Antibody variants against an acyl carrier protein

A methionine, greasy and flexible among many acidic side chains, stood out at the chosen site on the target, an acyl carrier protein from Lactobacillales. The binder was an antibody Fv with a heavy chain (HC) and a light chain (LC). All structures and effects on binding were computed predictions, not measurements.

Target sequence: MLPTNTTVEIVSQLLVERFGVDENKVGNDLVFSRDLGADSLDIIEVVMQLEDKFEIRIADDDLENIQTMGDLVRIIDHEVASK

Starting design: VH: QVQLVQSGAEVKKPGASVKVSCKASGYTFTHDSIHWVRQAPGQGLEWMGRIRLRNGDTKYAPRLQDRVTMTRDTSTSTVYMELSSLRSEDTAVYYCARTLSLEGFGMDVWGQGTTVTVSS VL: DVVMTQSPLSLPVTLGQPASISCKSSQSSHSHRLSKFLNWFQQRPGQSPRRLIYKASNLASGVPDRFSGSGSGTDFTLKISRVEAEDVGVYYCMQGLHYPPTFGQGTRLEIK

Co-folded model of the target and the binder:
């Protein structure tokens, strides 16, 4: 069975709470700037909350490449697997 | 040439509201935010909030969030900041400043400032 | 709120001499990223603030190269290699990493 607390679900919940977006419109293909109107400050605040939640550190080079929710989920999964 | 031009000085009584405008000219953009920063006489700078021009999304300083409202009119490239329930400590110069989202948090262009005086 | 502490608060300088202003953050969490959101502003008497430095060390457009910024972690420095009369004013650091963005209390530079 798929875990209910997967990275996708945790990130989705945070995005729904922070941006007030419908759960039905959140998924790996969500584009932060286009779909949420998020700027770089919004993205860094989200990233820092997730770093605290998962007890990880995301490299700055990886941050610069985050455009979609899927990008963020992939980076978190990589960092979690590496700790 | 990018410019931000603000509305003129205001004198208000305690309990009133003030609405300051900030008109952008000399550019077309897709990801700009307008920030508001105030400076009480002889004091430092205090961030009040920002509004995203594309979609009107706002974020306010926690200390002011129950009294400040920011709006925009895209047809005139104008942003408004309204501060309600004014107190004497709200006497300040109010600045608008532009940040391009792709540059992070920069405030690279500032308006000339609008003096708001709150006196009984 | 993150407190940005500047020192000195008053900086009298002889024309042509160097000046240095320190800015320190009260927040060590995620401080490895702070430099990317660390800005310096100049406010000349009677004027709006003007951006001097962004991302801790990048000179803003139109700013003379006698200004420089440095620092990492929680500690940052603005330097003026040779102070000129037009440099009189108040200098502010600002952090944009932690919500809400906050400014240092300002450093007043004067010619003595």
């Amino acid at each position: 069975m798929l875990p209910t607390n997967t990275t996708v679900e945790i990130v989705s919940q945070l995005l729904v709470e922070r941006f007030g977006v419908d759960e039905n419109k959140v998924g790996n293909d969500l584009v932060f700037s286009r779909d949420l109107g998020a700027d770089s400050l919004d993205i860094i605040e989200v990233v820092m909350q997730l770093e605290d939640k998962f007890e990880i550190r995301i490299a700055d080079d990886d941050l610069e490449n985050i455009q979609t929710m899927g990008d963020l989920v992939r980076i978190i999964d990589h960092e979690v697997a590496s700790k | 040439q990018v410019q931000l031009v603000q509305s003129g000085a205001e004198v208000k009584k305690p309990g009133a509201s003030v609405k300051v405008s900030c008109k952008a000219s000399g550019y077309t953009f897709t990801h700009d935010s307008i920030h508001w920063v105030r400076q009480a006489p002889g004091q430092g700078l205090e961030w009040m909030g920002r509004i995203r021009l594309r979609n009107g999304d706002t974020k306010y300083a926690p200390r002011l969030q129950d009294r400040v409202t920011m709006t925009r009119d895209t047809s005139t490239s104008t942003v408004y900041m309204e501060l309600s329930s004014l107190r004497s400590e709200d006497t300040a110069v109010y600045y608008c400043a532009r940040t391009l989202s792709l540059e992070g948090f920069g405030m690279d262009v500032w308006g000339q400032g609008t003096t708001v005086t709150v006196s009984s | 709120d993150v407190v940005m502490t500047q020192s000195p608060l008053s900086l009298p300088v002889t024309l042509g001499q160097p000046a240095s202003i320190s800015c320190k953050s009260s927040q060590s969490s995620h401080s490895h990223r702070l430099s990317k959101f660390l800005n310096w502003f100049q406010q000349r008497p009677g004027q709006s603030p003007r951006r001097l430095i962004y991302k801790a060390s990048n000179l803003a457009s139109g700013v003379p190269d006698r200004f420089s910024g440095s620092g990492s972690g929680t500690d940052f420095t603005l330097k003026i290699s040779r102070v000129e009369a037009e440099d009189v004013g108040v200098y502010y650091c600002m952090q944009g990493l932690h919500y809400p963005p906050t400014f240092g209390q300002g450093t007043r530079l004067e010619i003595k």

Numbering runs sequentially along each chain, and residues without an HC or LC label belong to the target. Each variant was built on and compared with the reference, the best design so far, beginning with the starting design.

HC Arg52→Lys, in CDR-H2, left predicted binding about the same. Like the arginine, the lysine formed a salt bridge with target Asp42 and a hydrogen bond to the Gly37 backbone, and it also rested against Ala38 and Asp39. Either positive side chain seemed to suit this acidic patch, and the change was not kept.

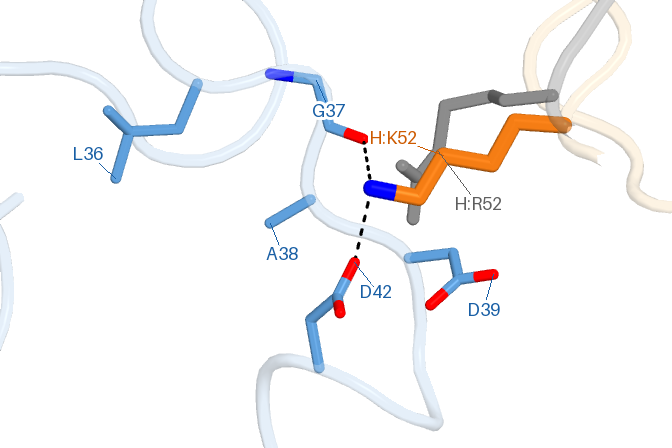
HC Arg52→Lys is shown near target Gly37, Asp39 and Asp42, with the old side chain gray, the new one orange and target residues blue. The close-ups each come from a single predicted structure, whose polar contacts are dashed; a bond that most other predictions lack is treated as absent in the text.

LC Gly96→His, in CDR-L3, ranked level with the reference and was set aside. Both residues only grazed target Leu41, so the added ring apparently found little to do.

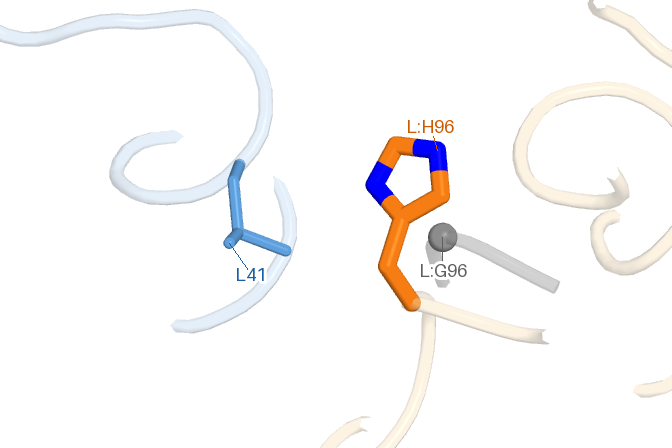
LC Gly96→His is shown beside target Leu41.

HC Asn55→Thr/LC Leu97→Gln was predicted to bind worse. The CDR-H2 asparagine had only brushed target Leu36 and Gly37, while the CDR-L3 leucine had lain against Ile44 and Met48. The variant could not be placed reliably on the target. A polar amide on that hydrophobic patch was a plausible cause, but neither change was tested alone.

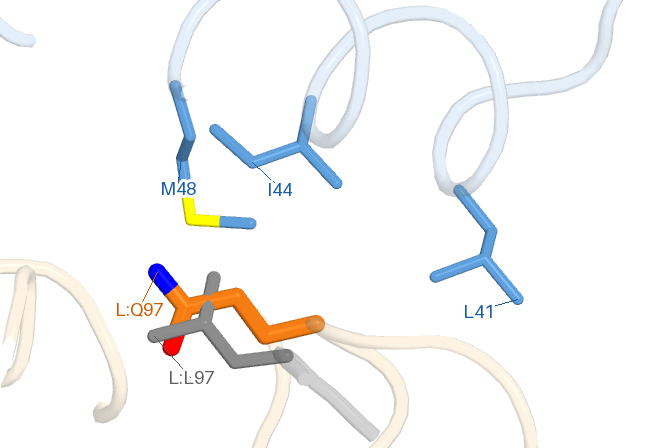
LC Leu97→Gln is shown with target Leu41, Ile44 and Met48.

For LC Tyr99→Glu, in CDR-L3, the predicted effect was neutral. The tyrosine had scarcely reached target Glu45, and the glutamate sat near the like-charged Asp42. HC Lys59 lost its salt bridge to Glu45 but also its unfavorable proximity to Arg18, and HC Asn55 gained a hydrogen bond to the Leu36 backbone. These shifts may have cancelled out, and the reference stood.

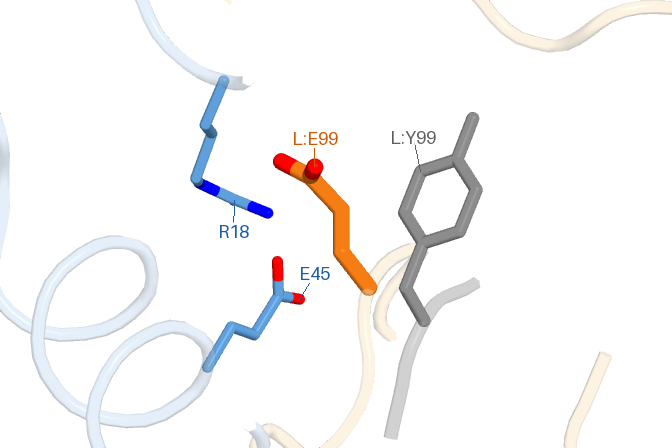
LC Tyr99→Glu is shown with target Arg18 and Glu45.

LC His98→Asn, also in CDR-L3, ranked about the same and was not kept. The histidine had leaned on target Met48, whereas the asparagine found no lasting partner. HC Arg50 lost its salt bridge to Asp42, and LC Arg33 came away from Ile44 and Leu63, suggesting that these contacts were dispensable.

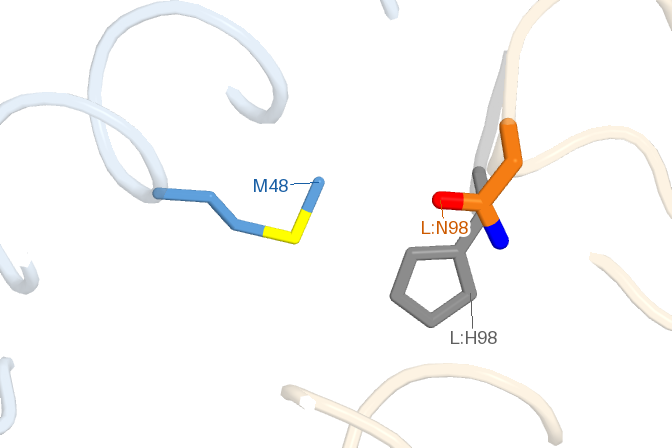
LC His98→Asn is shown beside target Met48.

HC Gly104→Asp, in CDR-H3, was predicted to boost binding, and this variant became the reference. The glycine had skimmed target Ser40, and the aspartate made no consistent contact. HC Arg50 again parted from Asp42, and LC Arg33 from Ile44 and Leu63. The contacts did not explain the gain, although replacing a glycine can restrict a loop's shape.

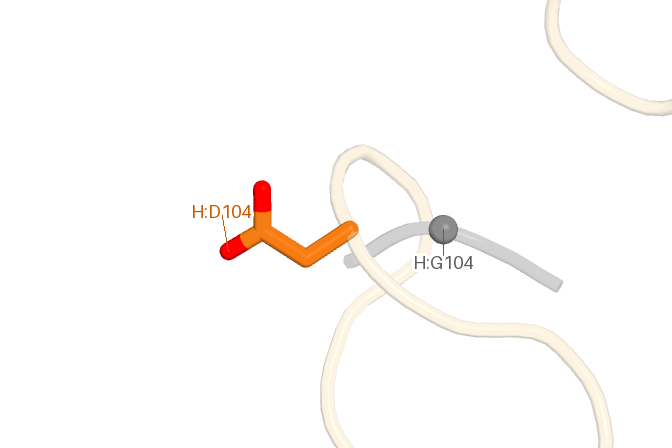
HC Gly104→Asp is shown with the old binder laid onto the new pose and no target residue close enough to draw.

With HC Glu103→His, next door, predicted binding was weaker. The glutamate had hardly met target Ser40, while the histidine hydrogen-bonded to the Leu63 backbone and pressed against Glu64. The binder shifted, and HC Arg52 lost salt bridges to Asp39 and Asp42, which paired instead with HC Arg50 and HC Lys59. The new contacts apparently did not make up for the arrangement they displaced.

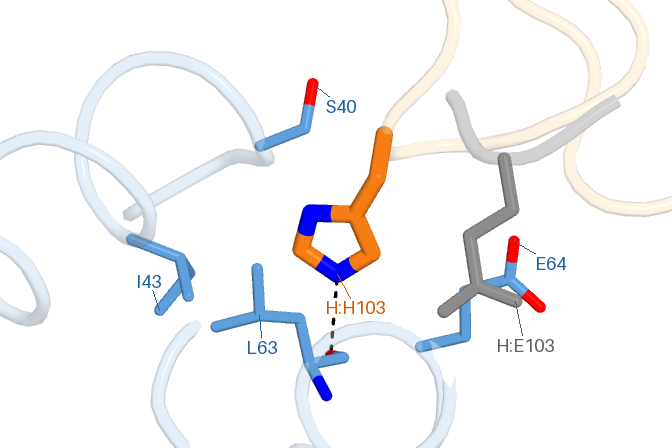
HC Glu103→His is shown with target Ser40, Leu63 and Glu64, the old binder laid onto the new pose.

LC His30→Thr, in CDR-L1, ranked far worse. The histidine had nestled against target Met48 and Glu51 while hydrogen-bonding to Glu51 and Asp52. With threonine, no dependable model of the complex emerged. Its short, branched side chain probably could not span those helical residues.

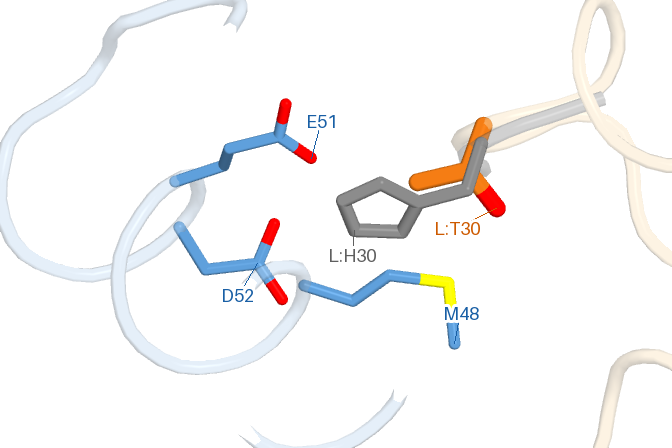
LC His30→Thr is shown with target Met48, Glu51 and Asp52, the variant laid onto the earlier design's pose.

LC Leu97→Phe was predicted to diminish binding greatly. The leucine had rested on target Met48, and the variant's placement was uncertain. Since phenylalanine is also hydrophobic, the likely problem was fitting a larger, rigid ring into that space.

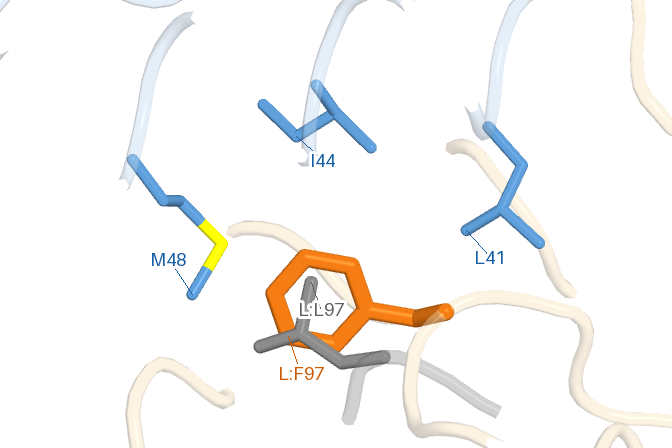
LC Leu97→Phe is shown with target Leu41, Ile44 and Met48.

LC Phe37→Tyr, in CDR-L1, had a negative predicted effect. Both rings lay against target Leu41 and Ile44. Elsewhere, LC Lys36 lost a salt bridge to Asp60, though the gains included one between HC Arg50 and Asp42. The contacts gave no clear answer, but a hydroxyl may have been costly to bury beside hydrophobic side chains.

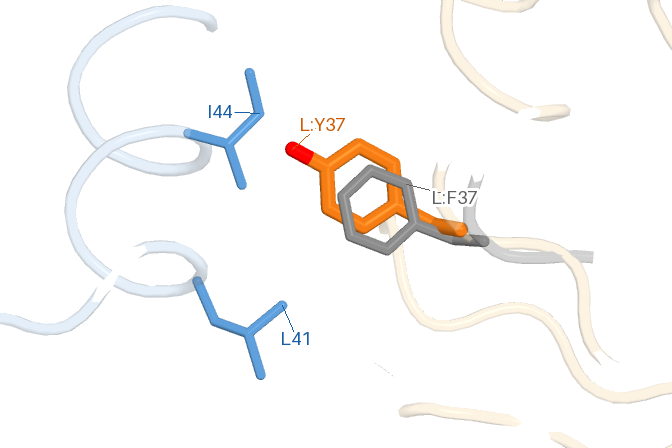
LC Phe37→Tyr is shown with target Leu41 and Ile44.

LC His98→Phe ranked better and was carried forward. In the reference at this stage the histidine had no stable hold on the target, whereas the phenylalanine settled against Met48. Aromatic rings pair well with methionine's polarizable sulfur, which probably explained why phenylalanine helped where asparagine had not.

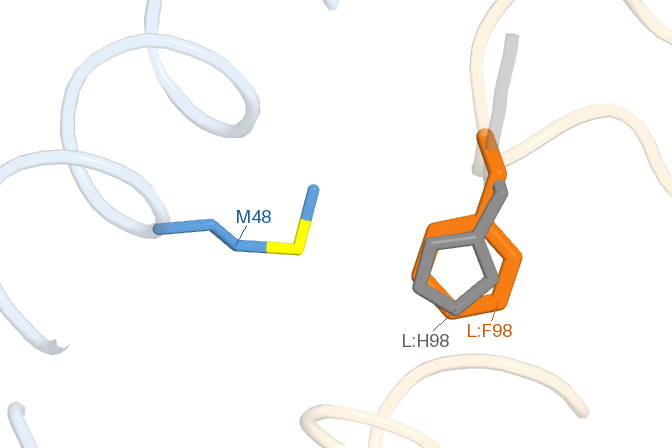
LC His98→Phe is shown beside target Met48.

LC His30→Tyr/Tyr99→Arg was predicted to bind far worse. The histidine had fitted against and hydrogen-bonded to target Met48, Glu51 and Asp52, while the original tyrosine had only grazed Glu45. The variant yielded no trustworthy pose. Losing the well-connected histidine was the obvious suspect, but the pair could not show how the blame divided.

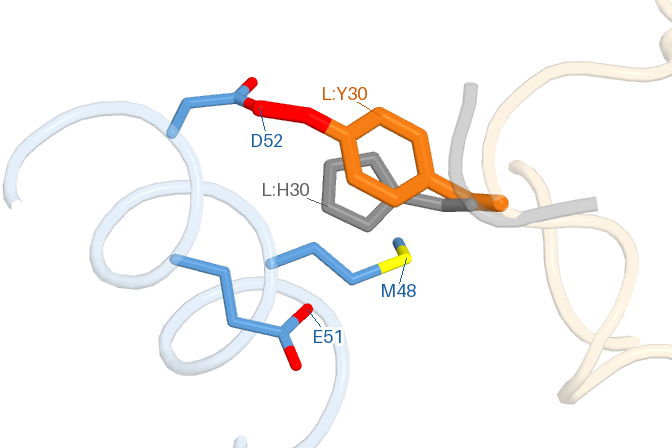
LC His30→Tyr is shown with target Met48, Glu51 and Asp52.

With HC Arg52→Lys/Leu102→Asp, predicted binding was stronger, and both changes entered the reference. The lysine preserved the salt bridges to target Asp39 and Asp42 and added a hydrogen bond to the Gly37 backbone. In CDR-H3, the aspartate sat against Asp39, which the leucine had merely brushed, though a meeting of like charges hardly explained a gain. The lysine alone had been neutral, but in an earlier background, so neither change could be credited with certainty.

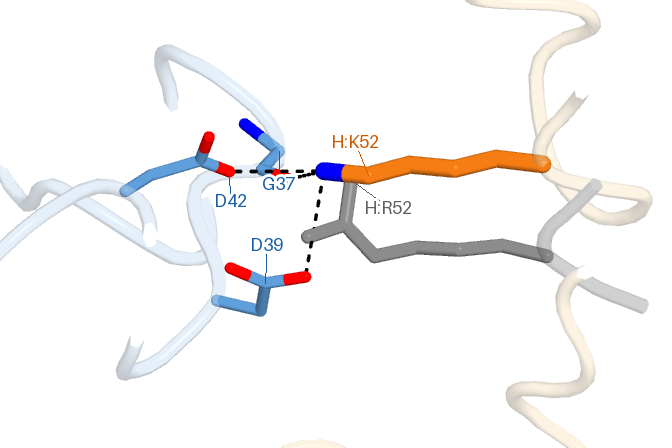
HC Arg52→Lys is shown with target Gly37, Asp39 and Asp42.

The predicted effect of LC His32→Tyr, in CDR-L1, was strongly negative. The tyrosine kept the histidine's contact with target Arg57 and added a hydrogen bond to Glu51, but LC Phe98 lifted off Met48. The larger ring may have disturbed the seating of the light chain, at a cost the new bond could not repay.

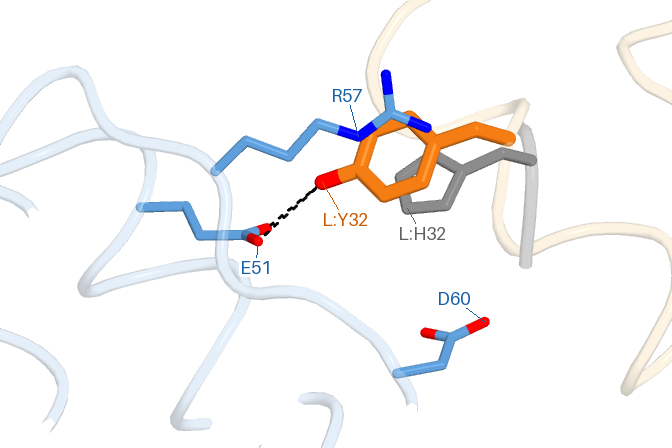
LC His32→Tyr is shown with target Glu51, Arg57 and Asp60.

HC Phe105→Ser, in CDR-H3, made little difference to predicted binding and was not adopted. The ring had covered target Leu41, and the serine made no persistent contact. The loss may have been tolerable because LC Phe37 also lay against that leucine.

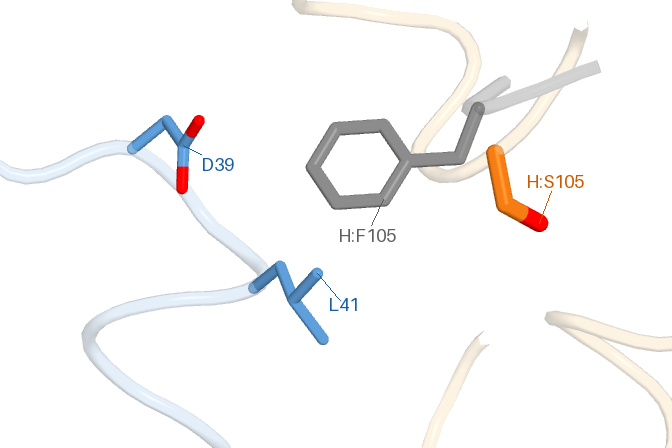
HC Phe105→Ser is shown with target Asp39 and Leu41.

LC His32→Arg ranked on a par with the reference, so the histidine stayed. The arginine gained a salt bridge to target Glu51 and a hydrogen bond to the Ile58 backbone, but lay against the like-charged Arg57, perhaps offsetting both. Unlike tyrosine, this flexible side chain left LC Phe98 on Met48, suggesting that size alone had not been the trouble.

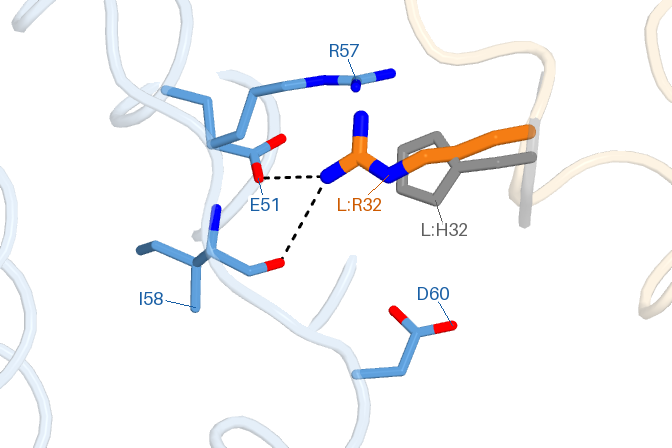
LC His32→Arg is shown with target Glu51, Arg57 and Ile58.

LC His30→Tyr, this time alone, was predicted to diminish binding. The tyrosine hydrogen-bonded to target Asp52, Arg57 and the Met48 backbone, but lacked the histidine's bond to Glu51. LC His32 also lost Arg57, and LC Phe98 lost Met48. The bulkier ring appeared to make its contacts at its neighbors' expense.

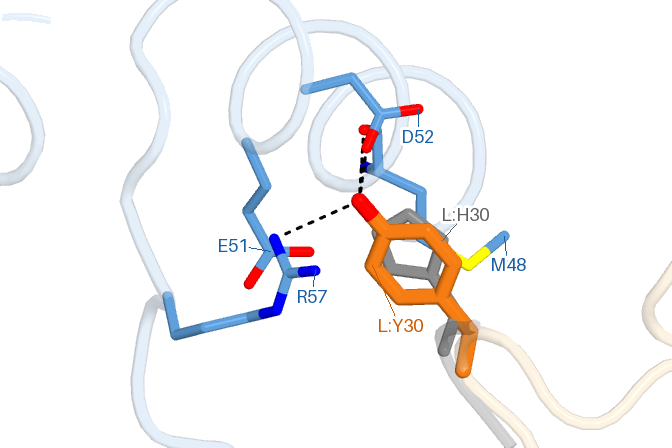
LC His30→Tyr is shown with target Met48, Glu51, Asp52 and Arg57.

The best design overall carried HC Arg52→Lys/Leu102→Asp/Gly104→Asp and LC His98→Phe. It ranked far better than the start, and its interface was predicted with confidence.

Final design: VH: QVQLVQSGAEVKKPGASVKVSCKASGYTFTHDSIHWVRQAPGQGLEWMGRIKLRNGDTKYAPRLQDRVTMTRDTSTSTVYMELSSLRSEDTAVYYCARTLSDEDFGMDVWGQGTTVTVSS VL: DVVMTQSPLSLPVTLGQPASISCKSSQSSHSHRLSKFLNWFQQRPGQSPRRLIYKASNLASGVPDRFSGSGSGTDFTLKISRVEAEDVGVYYCMQGLFYPPTFGQGTRLEIK

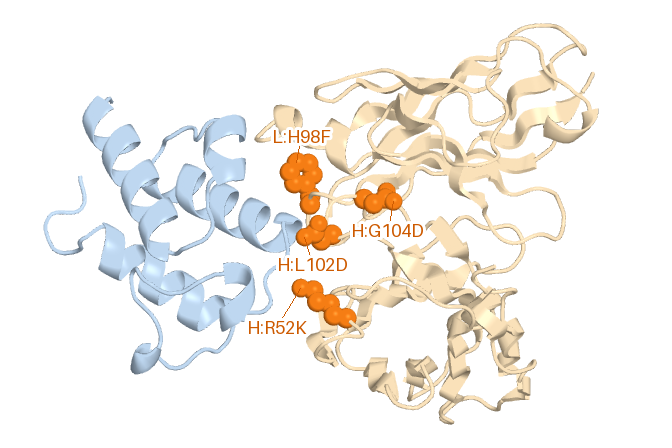
The whole final complex is shown with the target pale blue, the binder pale orange and the side chains that differ from the start as orange spheres.

Overall, the predictions favored closely fitted nonpolar side chains on the target's hydrophobic helical patch: LC Leu97 and LC Phe98 on Met48, and LC Phe37 on Leu41 and Ile44. Around that patch they favored hydrogen-bond donors and positive charges facing the acids. LC His30, preferred to both replacements tried, engaged Glu51 and Asp52, while lysine or arginine at HC position 52 paired with Asp39 and Asp42. LC Arg33 bridged Glu51 and Asp60, and HC Lys59 met Glu45, though neither was varied.

The predictions disfavored larger aromatic rings at LC positions 30, 32 and 97, a short threonine at LC position 30 and an added hydroxyl at LC position 37. Despite the target's negative charge, they favored an acidic CDR-H3, with aspartate at HC position 104 and glutamate kept at HC position 103, for reasons the contacts left largely open. Above all, they tended to penalize new contacts that came at the cost of established ones, especially the packing around Met48.